Engineer: The target is Rap1 GTPase-GDP dissociation stimulator 1, possibly just one domain: MDNLSDTLKKLKITAADRTEGSLEGCLDCLLQALAQNNAETSEKIQGSGILQLFANLLTPQASCTAKVADIIAEVAKNEFMRIPCVDAGLISPLVQLLNSKDQEVLLQTGRALGNICYDSRKYQDIGDTFTTFKEL

The starting nanobody, numbered sequentially, is: QVQLVESGGGLVQPGRSLRLSCAASGYTVSNGDLAWYRQAPGKQRELVASILRGDFTVYADSVKGRFTISRDNGKNTVYLQMNSLKPEDTAVYYCNVGDRKYWGQGTQVTVSS

Co-folded model of the target and the binder:
Amino acid sequence: MDNLSDTLKKLKITAADRTEGSLEGCLDCLLQALAQNNAETSEKIQGSGILQLFANLLTPQASCTAKVADIIAEVAKNEFMRIPCVDAGLISPLVQLLNSKDQEVLLQTGRALGNICYDSRKYQDIGDTFTTFKEL
Amino acid sequence: QVQLVESGGGLVQPGRSLRLSCAASGYTVSNGDLAWYRQAPGKQRELVASILRGDFTVYADSVKGRFTISRDNGKNTVYLQMNSLKPEDTAVYYCNVGDRKYWGQGTQVTVSS
Repeated sequence: MDNLSDTLKKLKITAADRTEGSLEGCLDCLLQALAQNNAETSEKIQGSGILQLFANLLTPQASCTAKVADIIAEVAKNEFMRIPCVDAGLISPLVQLLNSKDQEVLLQTGRALGNICYDSRKYQDIGDTFTTFKEL
Repeated sequence: QVQLVESGGGLVQPGRSLRLSCAASGYTVSNGDLAWYRQAPGKQRELVASILRGDFTVYADSVKGRFTISRDNGKNTVYLQMNSLKPEDTAVYYCNVGDRKYWGQGTQVTVSS
């Protein structure tokens, strides 16, 4: 079953067009695949180049933002994916989302940042900002 | 195998406090996403509080300032301190780890005069 490969191809097209209905279905498929086999799915996500597109999808206005943050959090459970997430430019948009009033966006953003920055001296300042924003 | 055992529920008067505990085995509390959810009769289960890696916390608006989630890594245990309890806090409270993956059996909290 090549549904994951087809999903990644659709995501690249849908993310460029920002057609949110098709995007949501593709993101759901990724979450299901990560739940079944995180390591294999994370490798395919990295190899596909989709991580860089996720930075553009992490906006306060988008209905899919919480699902994108959830995918990033699941990918970043794998310690070998944390540097790729940083290199894809995901930290800055995730930090901006810590101001969200949407509880699910805030939860998944916090998960994503916590996993990416786990036990990292380089990102300790993000942890401090992280704590400050949760109180707002 | 993950097991979560909640305790600390009960019947209390409005304005009183309770502390819920959730002892985990098979899951490391220090490295995980931890939460308390609740379900009132006839309602869907809702997030009450979560503590994530890096000690980031999320609270439902209805409990902010009254409830505090915390963890004790040495005891592998998650807590929910519930102050200024109201009748609307009456529910079964569930411990959750792994972002809705593993659940405890629940502990009843009843706030009534």

Where does it sit?

Analyst: On a mostly helical surface. CDR2 covers the target's L98, L106, L107, G110, Y118 and F130, while CDR1 and CDR3 form salt bridges with its R111 and E104. All structures and binding outcomes here are computed, not measured. Each mutant is built on and compared with the best design so far, the reference.

Engineer: Y59 in CDR2 has no steady target contact. Does Y59->S strengthen or weaken the predicted complex?

Analyst: Weakens it. Serine only grazes the target's Q103. Binder F56 gains target F133, while framework L47 loses Q103, so the tyrosine may support its neighbors indirectly.

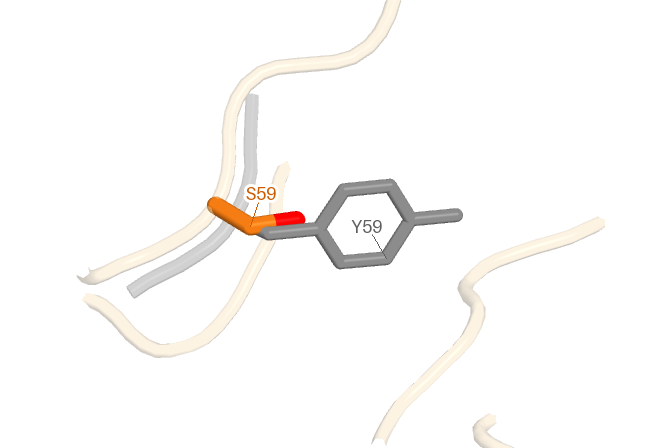
Y59->S, with the old side chain gray and the new orange; target residues, blue in these close-ups, are too distant to appear. The close-ups each come from a single predicted structure, whose polar contacts are dashed; the discussion ignores those that don't recur across predictions.

Engineer: F56 in CDR2 rests against the target's L98, G110, F130 and K134. Is F56->V predicted to be the better binder?

Analyst: No, comparable, so the reference stays. Valine meets target F130, T131 and L136, and binder T57 gains backbone hydrogen bonds to K134 and L136. These may offset lost contacts, including those with target L106 and L107.

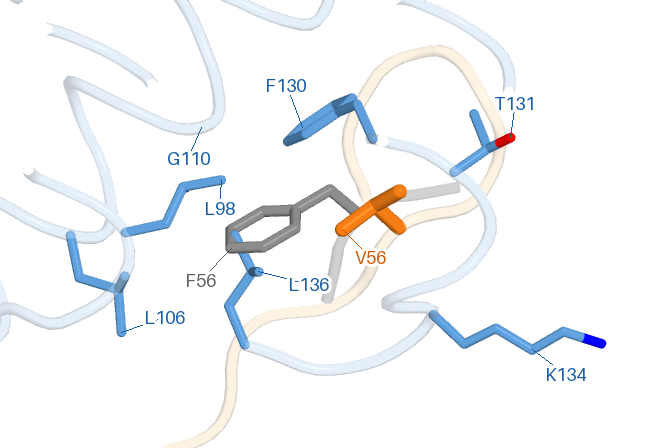
F56->V with target L98, G110, F130, T131, K134 and L136.

Engineer: R53 in CDR2 touches the target's G114, N115 and Y118, near its like-charged R82. Before I order R53->S/F56->S, which also replaces that phenylalanine, is it expected to hurt binding?

Analyst: Yes, badly, and no reliable pose emerges. Two small polar side chains probably leave too little surface to bury.

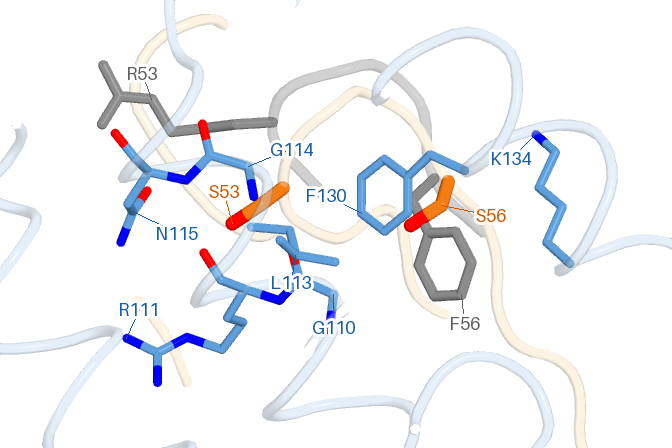
R53->S/F56->S laid onto the earlier pose, with target G110, G114, N115 and F130.

Engineer: D33 in CDR1 makes a salt bridge with the target's R111. What does D33->E do to the modelled complex?

Analyst: Strengthens it, and this becomes the reference. Glutamate keeps the same bridge. Its extra reach may suit this pose, but the contacts don't explain the gain.

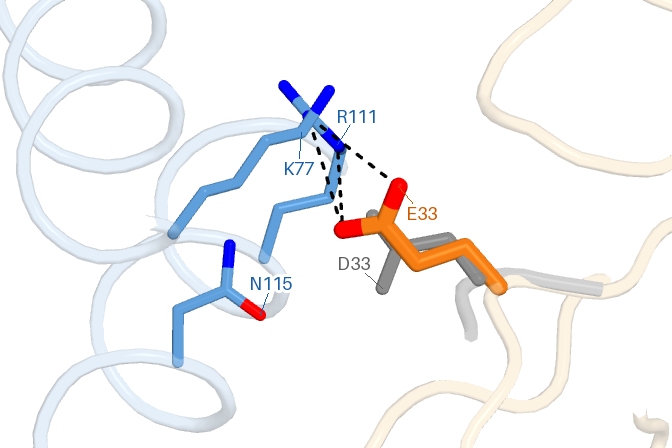
D33->E with target K77, R111 and N115.

Engineer: N31 in CDR1 touches target Y118, L52 in CDR2 covers L107, G110 and R111, and Y59 grazes Q103. Is N31->T/L52->I/Y59->R predicted to bind better?

Analyst: No, far worse, with no dependable pose. Isoleucine's branch near the backbone might fit poorly against the helix, but any of the three could be responsible.

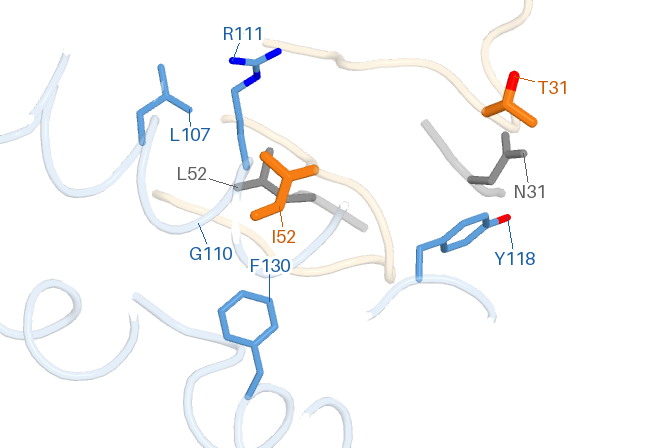
N31->T and L52->I with target L107, G110, R111 and Y118.

Engineer: Take L52->F alone, at that same contact with target L107, G110 and R111. Should I expect it to hurt binding?

Analyst: Yes, predicted binding suffers. The ring keeps those partners, but the pose shifts. Binder L47 and K64 gain hydrogen bonds, while N31, R53 and F56 lose target Y118, G114 and F130, respectively. In this background, accommodating the bulk seems to cost more than it returns.

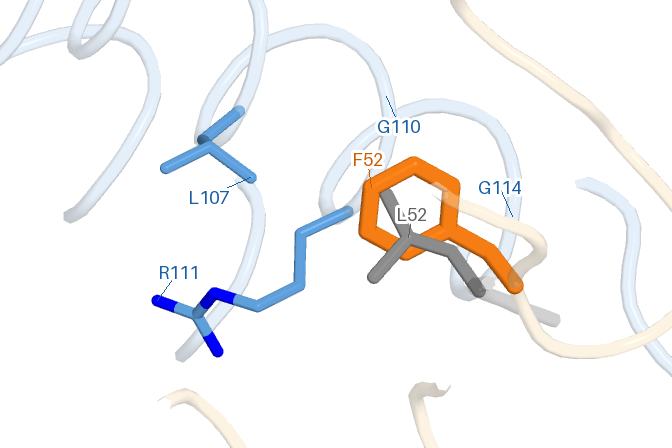
L52->F with target L107, G110, R111 and G114.

Engineer: In CDR3, D99 bridges to target R111 but lies near the acidic D70 and E74, and R100 bridges to E104. Does D99->L/R100->K strengthen or weaken the predicted complex?

Analyst: Weakens it. Lysine keeps its bridge, and leucine trades one for packing against target L107 and R111. Binder N31, L52 and R53 each lose a contact, which may account for the drop, though neither mutation is isolated.

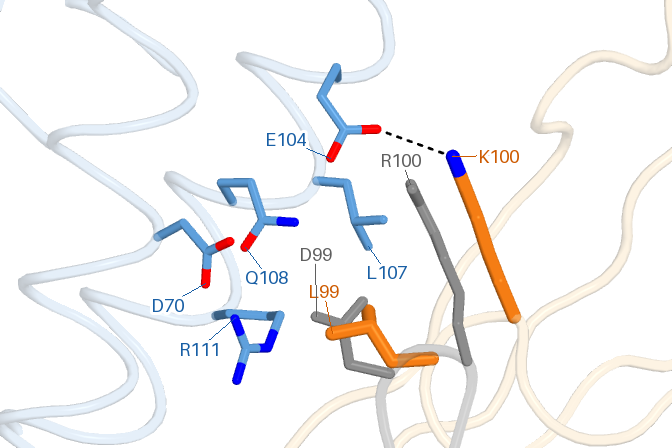
D99->L/R100->K with target D70, E104, L107 and R111.

Engineer: R53 now hydrogen-bonds to target N115 beside G114 and Y118, and V58 in CDR2 touches L106. Is R53->H/V58->I the better binder in the predictions?

Analyst: No, much worse. Isoleucine adds target L107, and histidine keeps G114 and Y118 but loses the N115 bond. Binder N31 also leaves Y118. Arginine's reach may matter more than its possible repulsion from target R82, though isoleucine could share the blame.

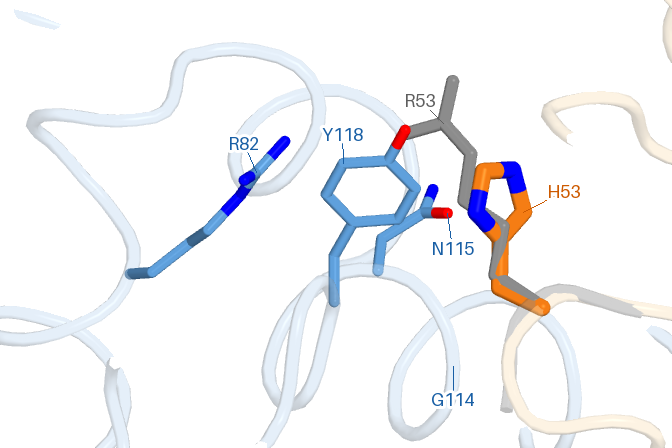
R53->H with target R82, G114, N115 and Y118.

Engineer: D55 and T57 in CDR2 only brush the target's K134. Before D55->F/T57->N goes on the order sheet, is it predicted to hurt?

Analyst: Yes, severely, and the pose becomes uncertain. Such light contacts don't explain that; these residues may help shape the loop.

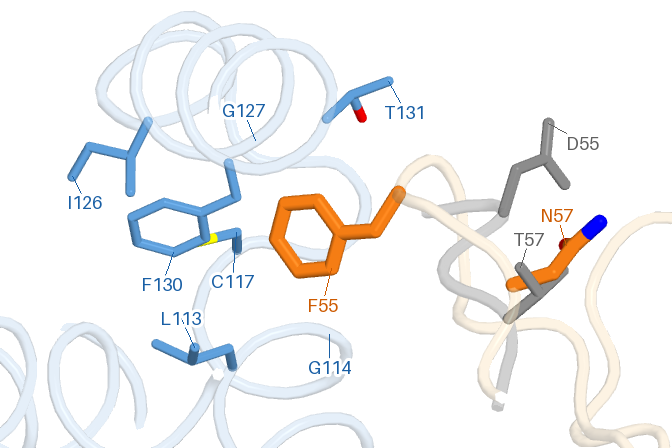
D55->F/T57->N with target L113, G114, F130 and T131.

Engineer: G54 in CDR2 has a backbone hydrogen bond to target T131, between L52 on the G110 helix and F56 against L98, L106 and F130. How does L52->F/G54->D/F56->Y change the modelled complex?

Analyst: It weakens greatly, with no trustworthy placement. Losing glycine could strain the turn, and tyrosine brings a hydroxyl to a greasy patch, but the effects can't be separated.

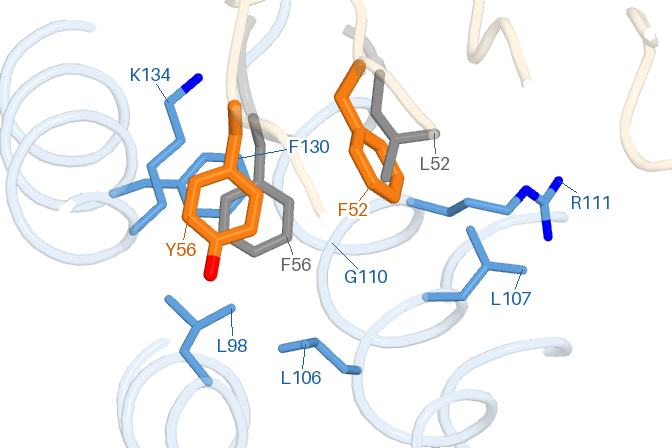
L52->F and F56->Y laid onto the earlier pose, with target L98, L107, G110 and F130.

Engineer: S50 in CDR2 skims target L107, D55 skims K134, and F56 fills that greasy patch. Is S50->T/D55->A/F56->K predicted to be better?

Analyst: No, far worse, without a convincing pose. A positive charge among hydrophobic residues and beside target K134 is a plausible cause, though not an isolated one.

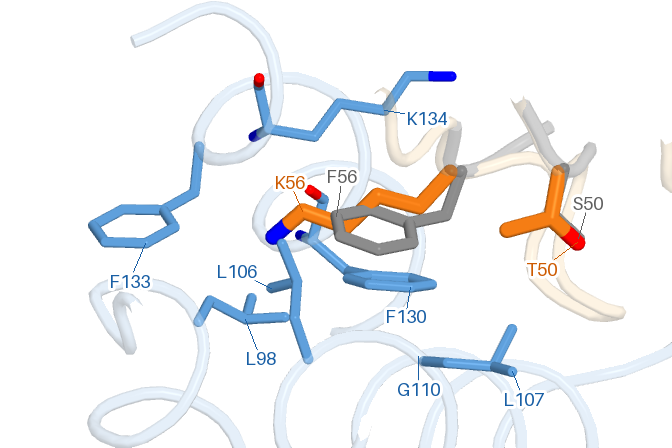
S50->T and F56->K laid onto the earlier pose, with target L98, L107, F130 and K134.

Engineer: R53->I/F56->L/V58->M replaces the residues facing target N115, F130 and L106. Would you expect binding to suffer?

Analyst: Yes, it falls sharply in the prediction, and no clear pose remains. Hydrophobicity alone seems insufficient: the shapes change, and isoleucine cannot make arginine's hydrogen bond.

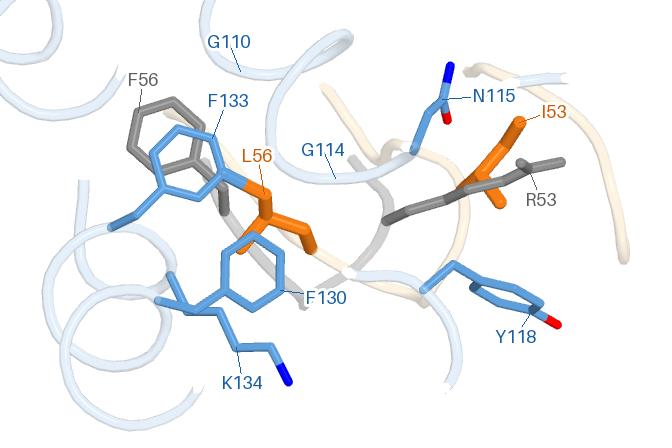
R53->I and F56->L with target G114, N115, Y118 and F130.

Engineer: E33 and D99 both bridge to target R111, which L52 also touches. Does E33->D/L52->F/D99->L strengthen or weaken the predicted complex?

Analyst: Strengthens it, giving a new reference. The pose shifts, and F52 and L99 both lie against target L107 and R111. Binder L47 gains a backbone hydrogen bond to Q103, although both R111 bridges and R53's bond to N115 disappear. Phenylalanine and leucine each appeared in a losing mutant, so context matters. They may cooperate around L107, with leucine also removing a charge near target D70 and E74.

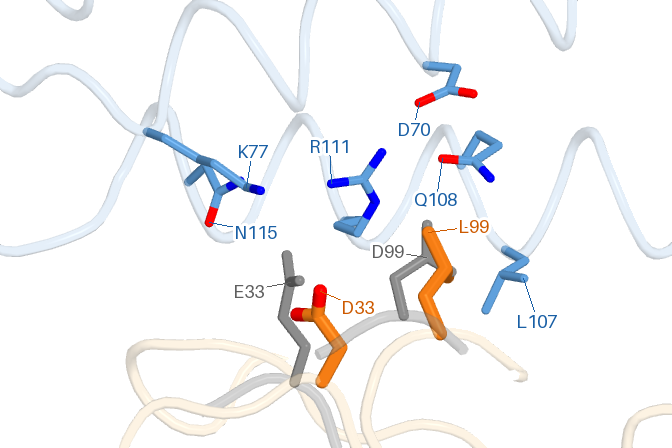
E33->D and D99->L with target D70, L107 and R111.

Engineer: R53 now leans on target Y118, and L99 on L107 and R111. Is R53->G/L99->F predicted to bind better?

Analyst: No, far worse. Phenylalanine adds target Q108, but glycine hardly reaches G114 or Y118. Emptying that edge of the interface probably contributes.

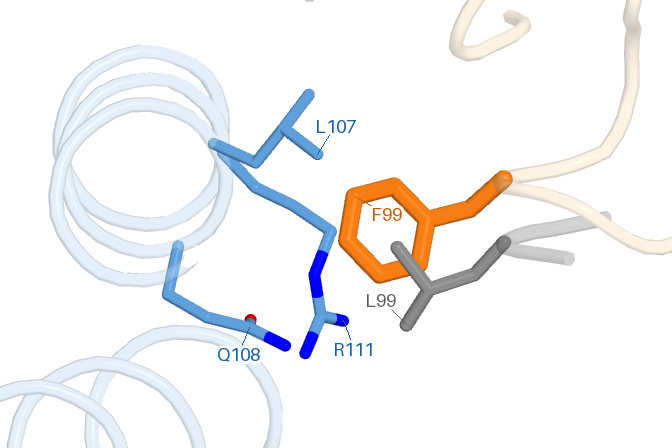
L99->F with target L107, Q108 and R111.

Engineer: N31 grazes target Y118, F52 covers L107, G110 and R111, and F56 meets L98, G110, L113 and F133. Before I order N31->S/F52->L/F56->I, is it expected to hurt?

Analyst: Yes, binding is predicted to drop. Serine has no lasting contact, leucine keeps the ring's partners, and isoleucine moves to target F130 and L136. Valine moved similarly without a net penalty, so that alone may not explain the loss.

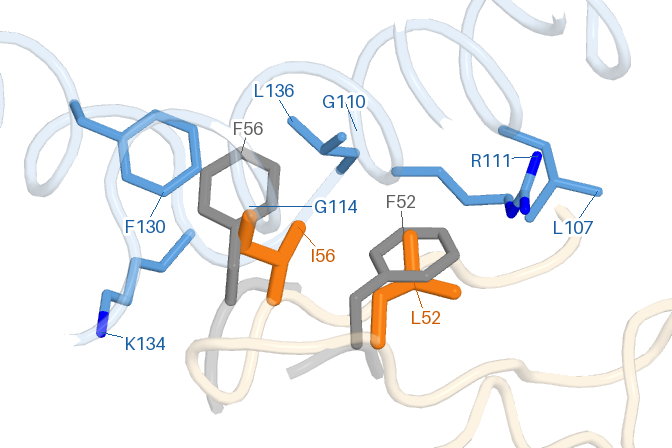
F52->L and F56->I with target L107, G110, F130 and L136.

Engineer: L34 in CDR1 has no steady target contact, and S50 just skims target L107. Does L34->I/S50->G strengthen or weaken the modelled complex?

Analyst: Strengthens it, so it becomes the reference. Neither new residue holds a target contact, but binder L47 gains target L106. Extra room or altered internal packing may let the nanobody settle closer.

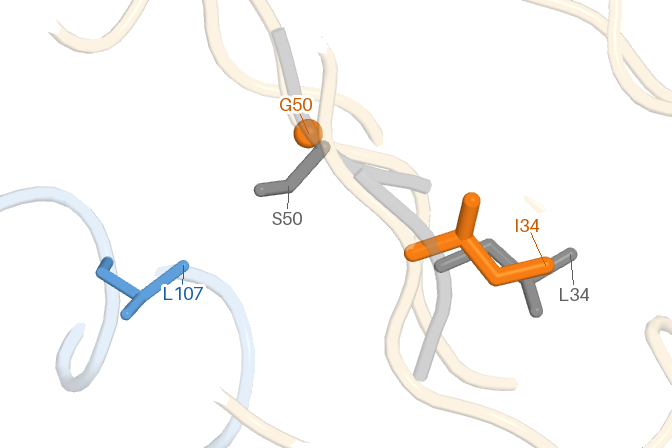
L34->I/S50->G with target L107.

Engineer: L99 sits against target L107 and R111. Is L99->F alone predicted to be the better binder?

Analyst: No, worse. The ring keeps L107 and gains Q108 but loses R111, while binder L47 picks up L107. Leucine seems to fit this space better.

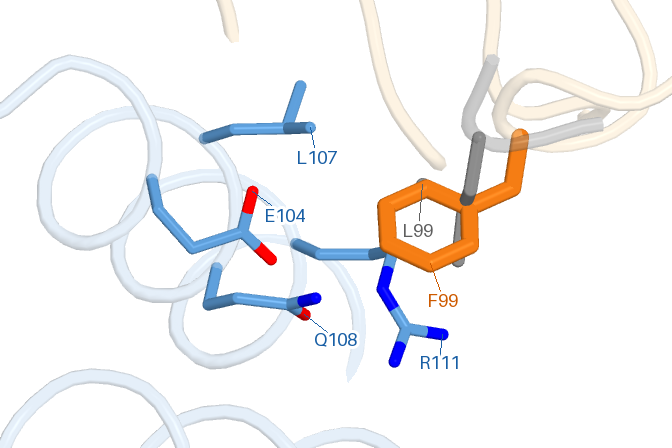
L99->F with target E104, L107, Q108 and R111.

Engineer: Which design comes out best overall?

Analyst: The one carrying L34->I/S50->G/L52->F/D99->L, predicted to bind far better than the start, with a confident interface: QVQLVESGGGLVQPGRSLRLSCAASGYTVSNGDIAWYRQAPGKQRELVAGIFRGDFTVYADSVKGRFTISRDNGKNTVYLQMNSLKPEDTAVYYCNVGLRKYWGQGTQVTVSS

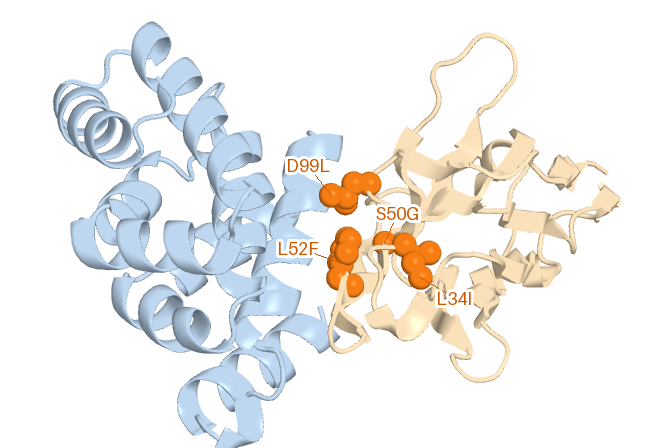
The final complex, target pale blue and binder pale orange, with side chains that differ from the start as orange spheres.

Engineer: So what does this target want from a binder?

Analyst: The predictions favor hydrophobic cover over its L107, G110 and R111, supplied by binder F52 and L99 together with D33. Binder F56 fills the patch around target L98, L113, F130 and F133, though valine was tolerated earlier. Binder L47 and V58 cover target L106, helped perhaps by the I34 and G50 pair.

Around that core, they favor an acid at binder position 33 for target R111, R100 for target E104, and the long R53 for target N115 and Y118. In the final model, D33's salt bridge and R53's hydrogen bond are both back.

They disfavor phenylalanine at binder position 99 and serine at 59. Every mutant that replaced R53, changed G54 or D55, or put a polar group at 56 also fared far worse, though always with other mutations present. Judge substitutions in combination, since one that loses in one background can belong to the best design in another.